The target is an adenylate kinase from Paenibacillaceae, or possibly one domain of it.

Target sequence: MIFVAGIHGVGKTSWCRERSTHVGIAHYSASTLIAQERNELFTLDKRVDQVEENQLLLLSAVRRICVSQRFLLDGHFCLVNKGNAVERVPYQTFADINPSGIILLKDDVCSIYDRLGARDAQHYDLSFLEKFQNAEMEYAQYVSGKLRCPFSIITPTSTFDLTGFVSECYKEGTL

The binder is a helical miniprotein of 76 residues.

Starting sequence: SRAESLREFDRLHREFLRRFLEIRRAARERGESGRGAMRRLAEEIRERVRALLAETGFEEAAQAVLDLIKEAQKRQ

Here is the predicted structure of the unmutated complex.
Amino acid sequence: MIFVAGIHGVGKTSWCRERSTHVGIAHYSASTLIAQERNELFTLDKRVDQVEENQLLLLSAVRRICVSQRFLLDGHFCLVNKGNAVERVPYQTFADINPSGIILLKDDVCSIYDRLGARDAQHYDLSFLEKFQNAEMEYAQYVSGKLRCPFSIITPTSTFDLTGFVSECYKEGTL
Amino acid sequence: SRAESLREFDRLHREFLRRFLEIRRAARERGESGRGAMRRLAEEIRERVRALLAETGFEEAAQAVLDLIKEAQKRQ
């Protein structure tokens, strides 16, 4: 699969939905897959989320879907913890799901701020959004380098050859 | 049918993950590793996956369950 990252408010889910339709591949959101997998396993158990469990839930869902499909998976490299600090998702999560390629969406932080405000989801000031996006980008570069997979940084409005990128990620003889 | 075979492998995926997480939670509550119980679960599910593979021939679905077991055991 191809992992599509970017901070909340960058527009990655809408971007993925539109582009996946045009190239004829599926699209899933990591948070949705985790919630669905959890709900099906623990219908009577509503224990608080554990980061380690979320990693296994995501891996289970990704492995099942990869049996029959190529897809975009939208998600995050970094999360905001309870102390309002940016925290990296453990590298082992990305090594295990083993994406064939990574796309990072970034945008002007004022645009992100305005988009979040329009949804009544504005939780962070511009300074924090900038720090969060920089951390996401830096970690995405680190992870893609370690995995040695194709990597692109784009904006939501840019013309991007997704068909060509998919071909690069899945080219014959590349594992 | 192919759809029924895929659903059977999906059930094995979910059964393994549910039981693995239950063993891990119970072991943590008692201050134990749970490693032996998790190993026995992995061996049981591998045997059932291989039997289902022999019956259905659906190699990709079987490998997906085997890969999940392998990755989960790395996290012990």

The site is largely helical. The target's Leu41, Leu56, Leu57 and Leu59 form a hydrophobic patch, bordered by the acidic Glu40, Glu52, Glu53 and Asp96 and the basic Arg63 and Arg64. The binder meets it with helices 1 and 3. All structures and changes in binding described here are predictions, not measurements. Each step is compared with the baseline, the best design so far.

The first step combines H13Y, R14V and L17Q on helix 1. On the target, His13 touches Arg64, Arg14 pairs with Glu40, and Leu17 rests on Leu41, Leu56 and Leu57. The predicted interaction is greatly weakened, and no reliable pose emerges. Losing a salt bridge while placing a polar amide against leucines may account for this.

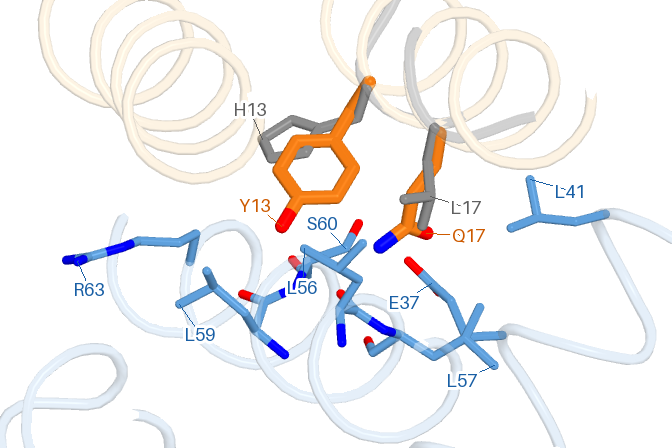
L17Q and H13Y laid onto the earlier pose near the target's Leu41, Leu56, Leu57 and Arg64, with old side chains gray, new ones orange and target residues blue. Here and below, any dashes link polar atoms that lie close in one sampled model; the description keeps to bonds found in a majority of the models.

A61E and E71K modify helix 3, where Ala61 grazes the target's Val67 and Glu71 lies against its Leu59 and Asp96. Predicted affinity falls sharply. The variant's placement is uncertain, so contacts cannot explain why, although lysine might have seemed a good partner for aspartate.

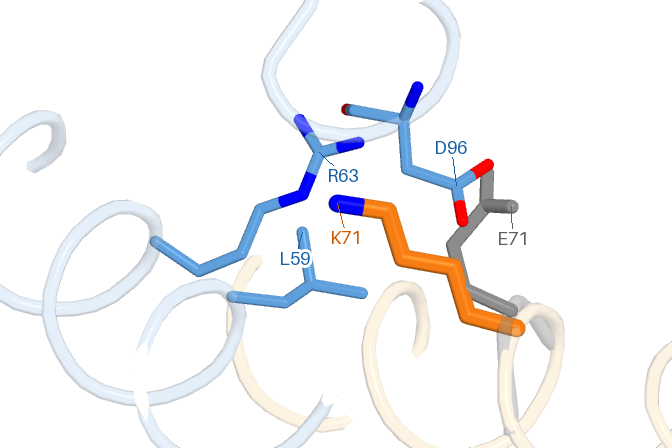
E71K laid onto the earlier pose, beside the target's Leu59, Arg63 and Asp96.

Next come D10T, R14I and F58Y. Asp10 and the loop residue Phe58 only brush the target's Arg64 and Val67, respectively, while Arg14 bridges to its Glu40. According to the model, the swaps greatly decrease binding, leaving no dependable pose. Removal of Arg14 is again a possible cause.

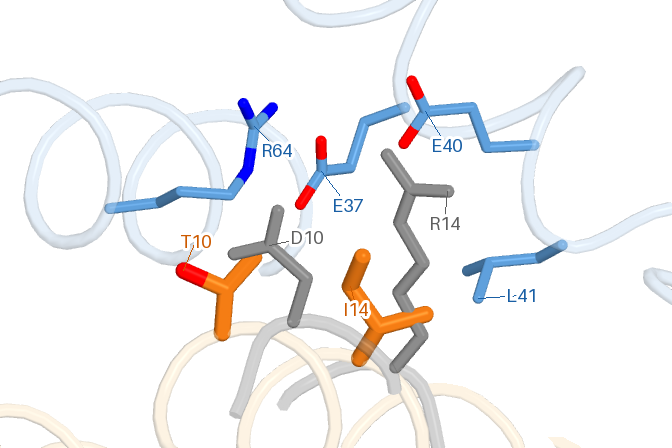
R14I and D10T near the target's Glu40, Leu41 and Arg64.

H13G, F58N and E71L replace residues that meet the target at Arg64, at Val67, and at Leu59 and Asp96, respectively. This variant is predicted to bind much like the baseline and is not kept. Gly13 and Asn58 make no lasting contact, and Leu71 touches the target's Asp96. Relieving repulsion between acids may offset the lost packing.

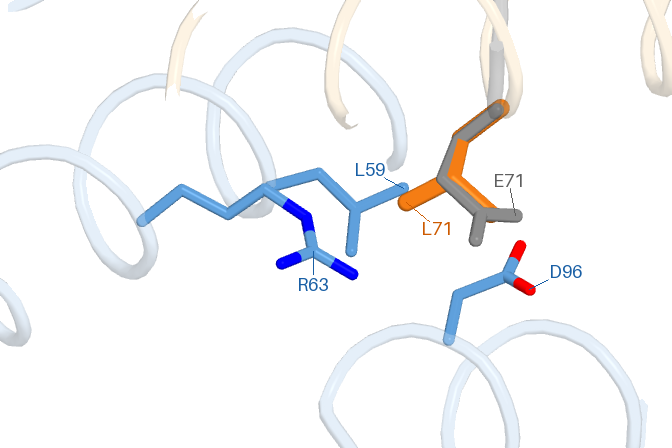
E71L with the target's Leu59, Arg63 and Asp96.

The following step makes R14Q, R28K and E29T. Arg14 and Arg28 pair with the target's Glu40 and Glu52, whereas Glu29 has no stable partner. The modelled interaction is weakened, and the pose is unresolved. Glutamine lacks arginine's charge and lysine has less reach, so both salt bridges may suffer.

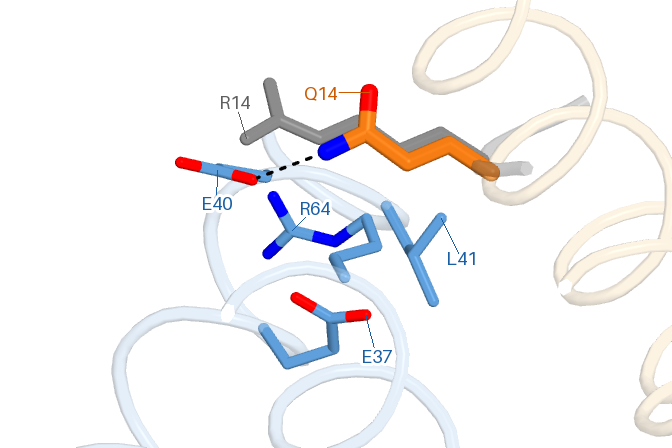
R14Q beside the target's Glu37, Glu40, Leu41 and Arg64.

L68Y and E71G alter neighbours on helix 3 that both lean on the target's Leu59, with Leu68 also touching its Ser60. Computed affinity drops steeply, and no trustworthy pose is found. Tyrosine may crowd this spot, while glycine removes packing and tends to destabilize helices.

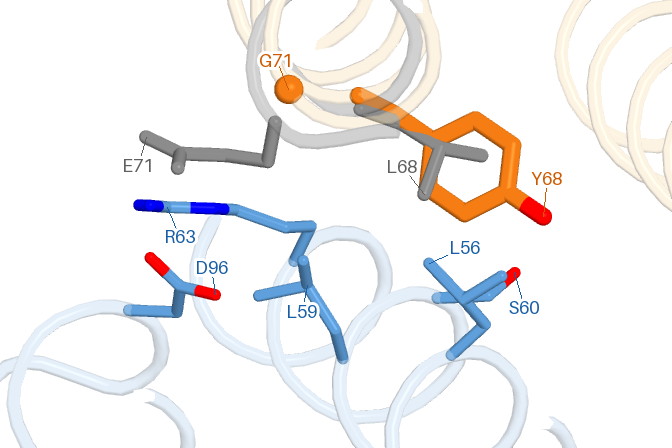
L68Y and E71G laid onto the earlier pose, near the target's Leu59, Ser60 and Asp96.

In R18Y, L21R and E71I, the outgoing Arg18 skims the target's Leu41, Leu21 contacts its Glu53, and Glu71 contacts its Leu59 and Asp96. The model predicts decreased binding. With the docking in doubt, no cause can be assigned, but offering arginine to the target's Glu53 is not enough here.

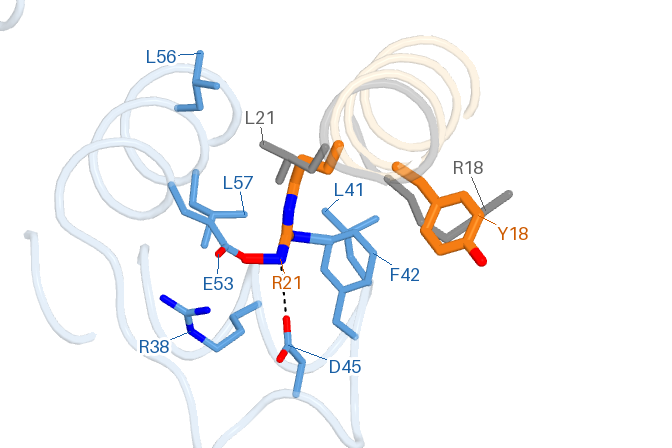
L21R and R18Y near the target's Leu41, Phe42 and Glu53.

R25K and R75G change two arginines. Arg25 pairs with the target's Glu53, close to its Arg38, and Arg75 pairs with its Asp96 while resting on its Leu56. The variant is predicted to be a weaker binder than the baseline and has no settled pose. Glycine cannot replace either contact of Arg75, which may contribute.

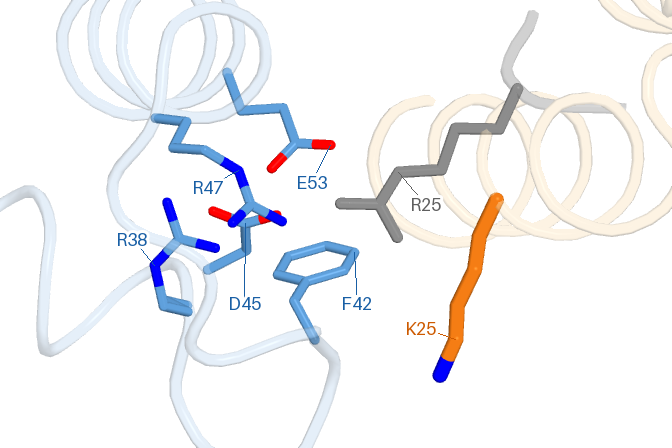
R25K among the target's Arg38, Asp45, Arg47 and Glu53.

L6K, E22L and A72F involve positions with little contact, only Ala72 grazing the target at Leu56. The predicted interaction is greatly strengthened, and this variant becomes the baseline. Phe72 covers the target's Leu56 and Leu59, while Lys6 hydrogen-bonds to the backbone of its Arg64 and touches its Val67. Leu22 finds no steady partner. Both the added hydrophobic burial and the new polar contact plausibly help, though their shares are unknown.

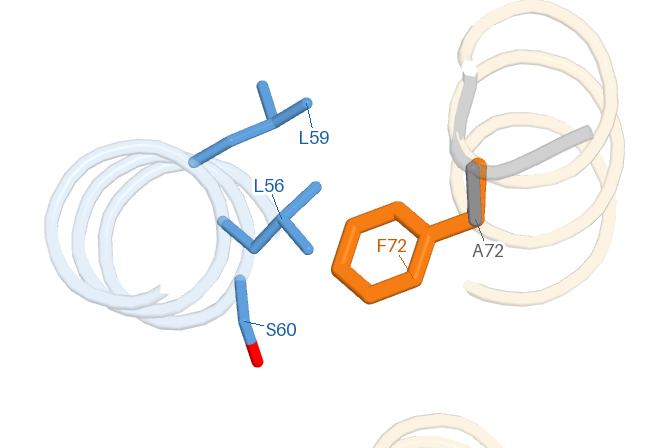
A72F with the target's Leu56, Leu59 and Ser60.

K70R and E71L follow. Lys70 has no persistent contact, and Glu71 now lies on the target's Leu59 and pairs with its Arg63. Predicted affinity rises, and both swaps are carried forward. Arg70 remains unengaged, while Leu71 contacts the target's Leu59 and Asp96. A nonpolar side chain probably suits this edge of the leucine patch, although E71L brought no net gain in its earlier combination.

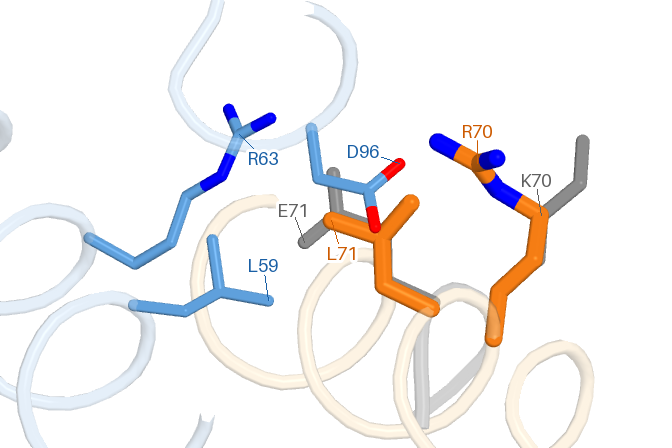
E71L and K70R near the target's Leu59, Arg63 and Asp96.

The next pair is L21Y and F72V. Leu21 lightly touches the target's Leu41, Glu53, Leu56 and Leu57, and Phe72 spans its Leu56 and Leu59. In the model, binding decreases greatly. Tyr21 reaches the target's Phe42 and hydrogen-bonds to its Glu53, but Val72 loses its Leu59, and the binder's Leu17 slips off several partners. The new hydrogen bond apparently cannot repay poorer packing.

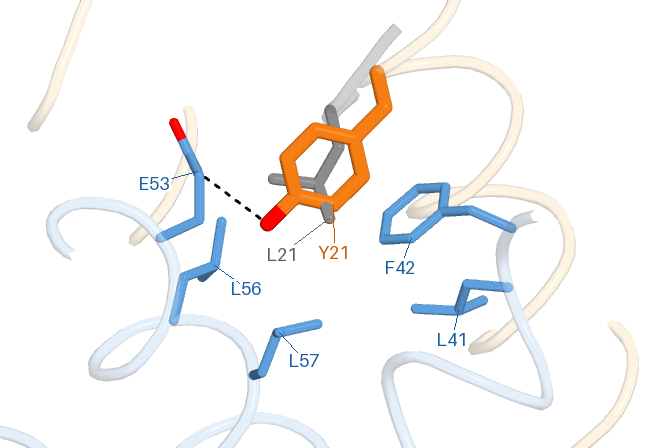
L21Y among the target's Leu41, Phe42, Glu53, Leu56 and Leu57.

K6E, D67G and F72A remove the lysine that meets the target's Arg64 and Val67, an aspartate grazing its Arg63, and the ring over its leucines. The variant is expected to bind far more weakly than the baseline. Glu6 and Ala72 merely brush the target's Ser68 and Leu56, and Gly67 stays marginal. Undoing the contacts at positions 6 and 72 together is the likely cause.

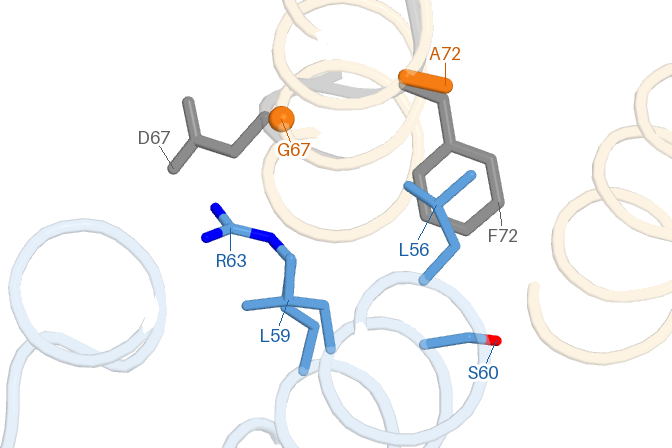
F72A and D67G near the target's Leu56, Leu59 and Arg63.

L17V, L68I and Q73L come next. On the target, Leu17 touches Glu37, Leu41, Leu57 and Ser60, and Leu68 touches Leu59 and Ser60, while Gln73 has no regular partner. The computed interaction is strengthened, and all three swaps enter the baseline. Val17 keeps the target's Leu41 and Ser60, Ile68 adds its Arg63, and Leu73 remains unengaged. The binder's Arg14, Arg18 and Leu21 gain packing, suggesting that the smaller valine lets helix 1 seat better.

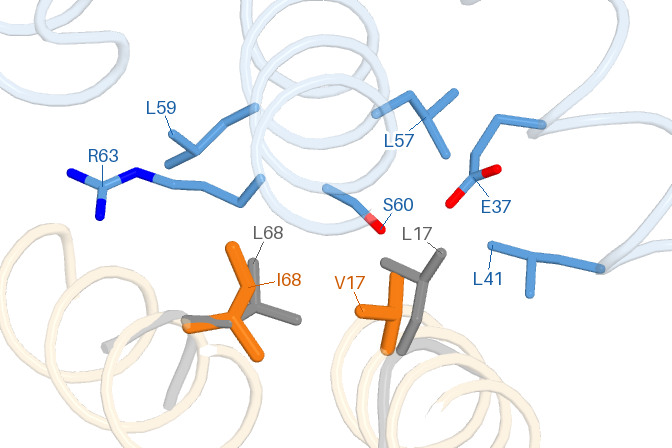
L17V and L68I against the target's Leu41, Leu59, Ser60 and Arg63.

The following swaps are R25Q, L71F and F72W. Arg25 now pairs with the target's Asp45 and Glu53 and lies against its Phe42 and Arg47, while Leu71 and Phe72 share its Leu59. Predicted affinity holds roughly steady, and the baseline stands. Gln25 hydrogen-bonds to the backbone of the target's Arg47, Phe71 adds its Arg63, and Trp72 trades its Leu59 for a hydrogen bond to its Ser60. Gains and losses seem to cancel.

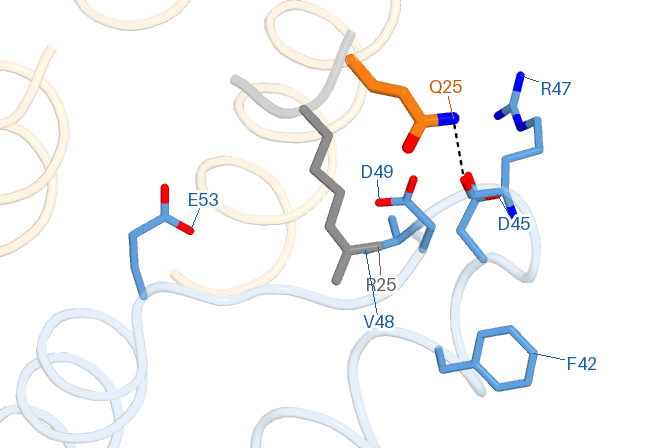
R25Q near the target's Phe42, Asp45, Arg47 and Glu53.

H13D, R14W and R75L replace polar contact residues. His13 hydrogen-bonds to the target's Ser60, Arg14 lies on its Leu41 and Arg64, and Arg75 engages its Gln55, Thr93 and Asp96. The model predicts a large decrease in binding. Asp13 gains a salt bridge to the target's Arg64 and Trp14 preserves the packing, but Leu75 reaches only its Leu56. The lost polar network of Arg75 is a plausible cause, along with looser packing by the binder's Val17 and Arg18.

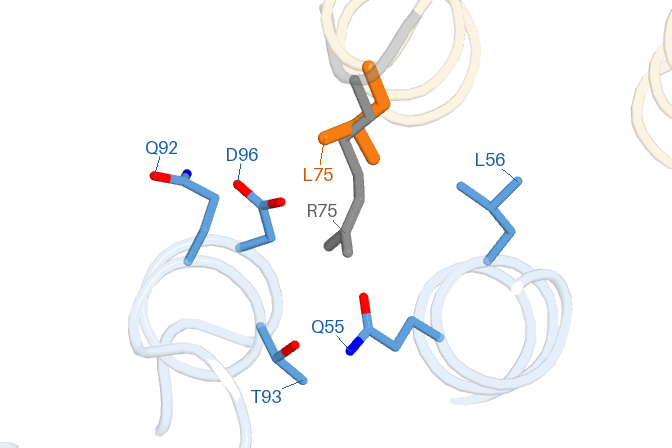
R75L with the target's Gln55, Leu56, Thr93 and Asp96.

K6Q, A61L and F72M alter the lysine at the target's Arg64 and Val67, an alanine skimming that valine, and the ring on its Leu56 and Leu59. The variant is predicted to bind about as well as the baseline and is not adopted. Gln6 hydrogen-bonds to the target's Ser68, while Leu61 and Met72 make only glancing contact. The contacts do not readily explain this tolerance, but neither Lys6 nor Phe72 appears irreplaceable.

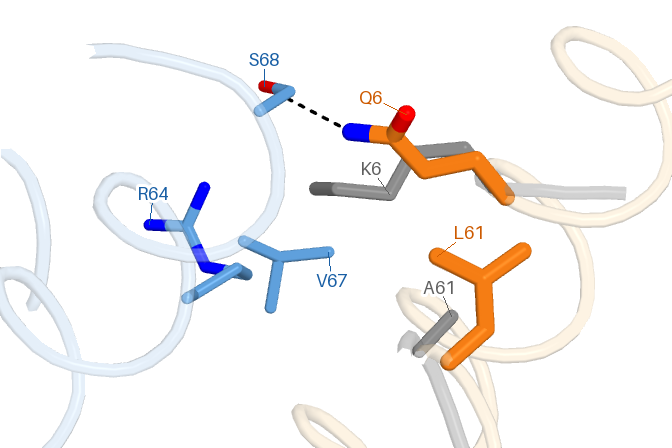
K6Q and A61L near the target's Arg64, Val67 and Ser68.

The best design overall carries L6K, L17V, E22L, L68I, K70R, L71 in place of Glu71 (E71L), A72F and Q73L. It is predicted to bind far better than the start, with a confidently modelled interface.

Final sequence: SRAESKREFDRLHREFVRRFLLIRRAARERGESGRGAMRRLAEEIRERVRALLAETGFEEAAQAVLDIIRLFLKRQ

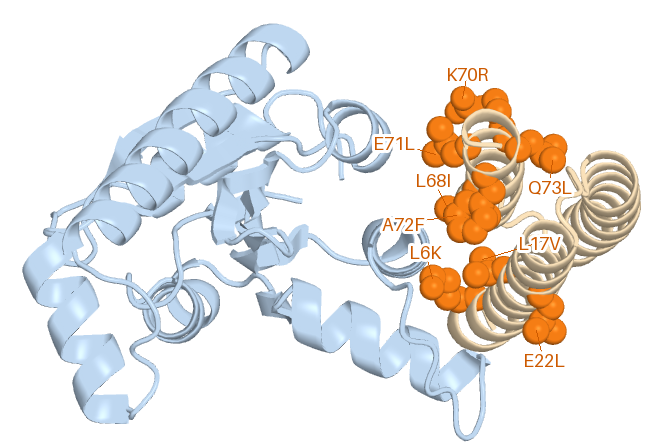
The final complex, with the target pale blue, the binder pale orange and side chains that differ from the start as orange spheres.

The predictions favor a hydrophobic centre, with aliphatic residues at binder positions 17, 21 and 68 over the target's leucines and Ser60, a nonpolar residue at 71, and a large one at 72, such as phenylalanine on the target's Leu56 and Leu59. Around this centre they favor a hydrogen-bond donor at 6 and retention of His13 near the target's Ser60. The binder's Arg24 and Arg28 pair with the target's Glu52, its Arg25 with the target's Asp45 and Glu53, and its Arg75 with the target's Asp96. Because every swap came in company, the cautions remain inferences. The predictions disfavor replacing the binder's Arg14 or Arg75, shrinking position 72 to valine or alanine, and putting glutamine at 17, tyrosine or arginine at 21, or tyrosine at 68.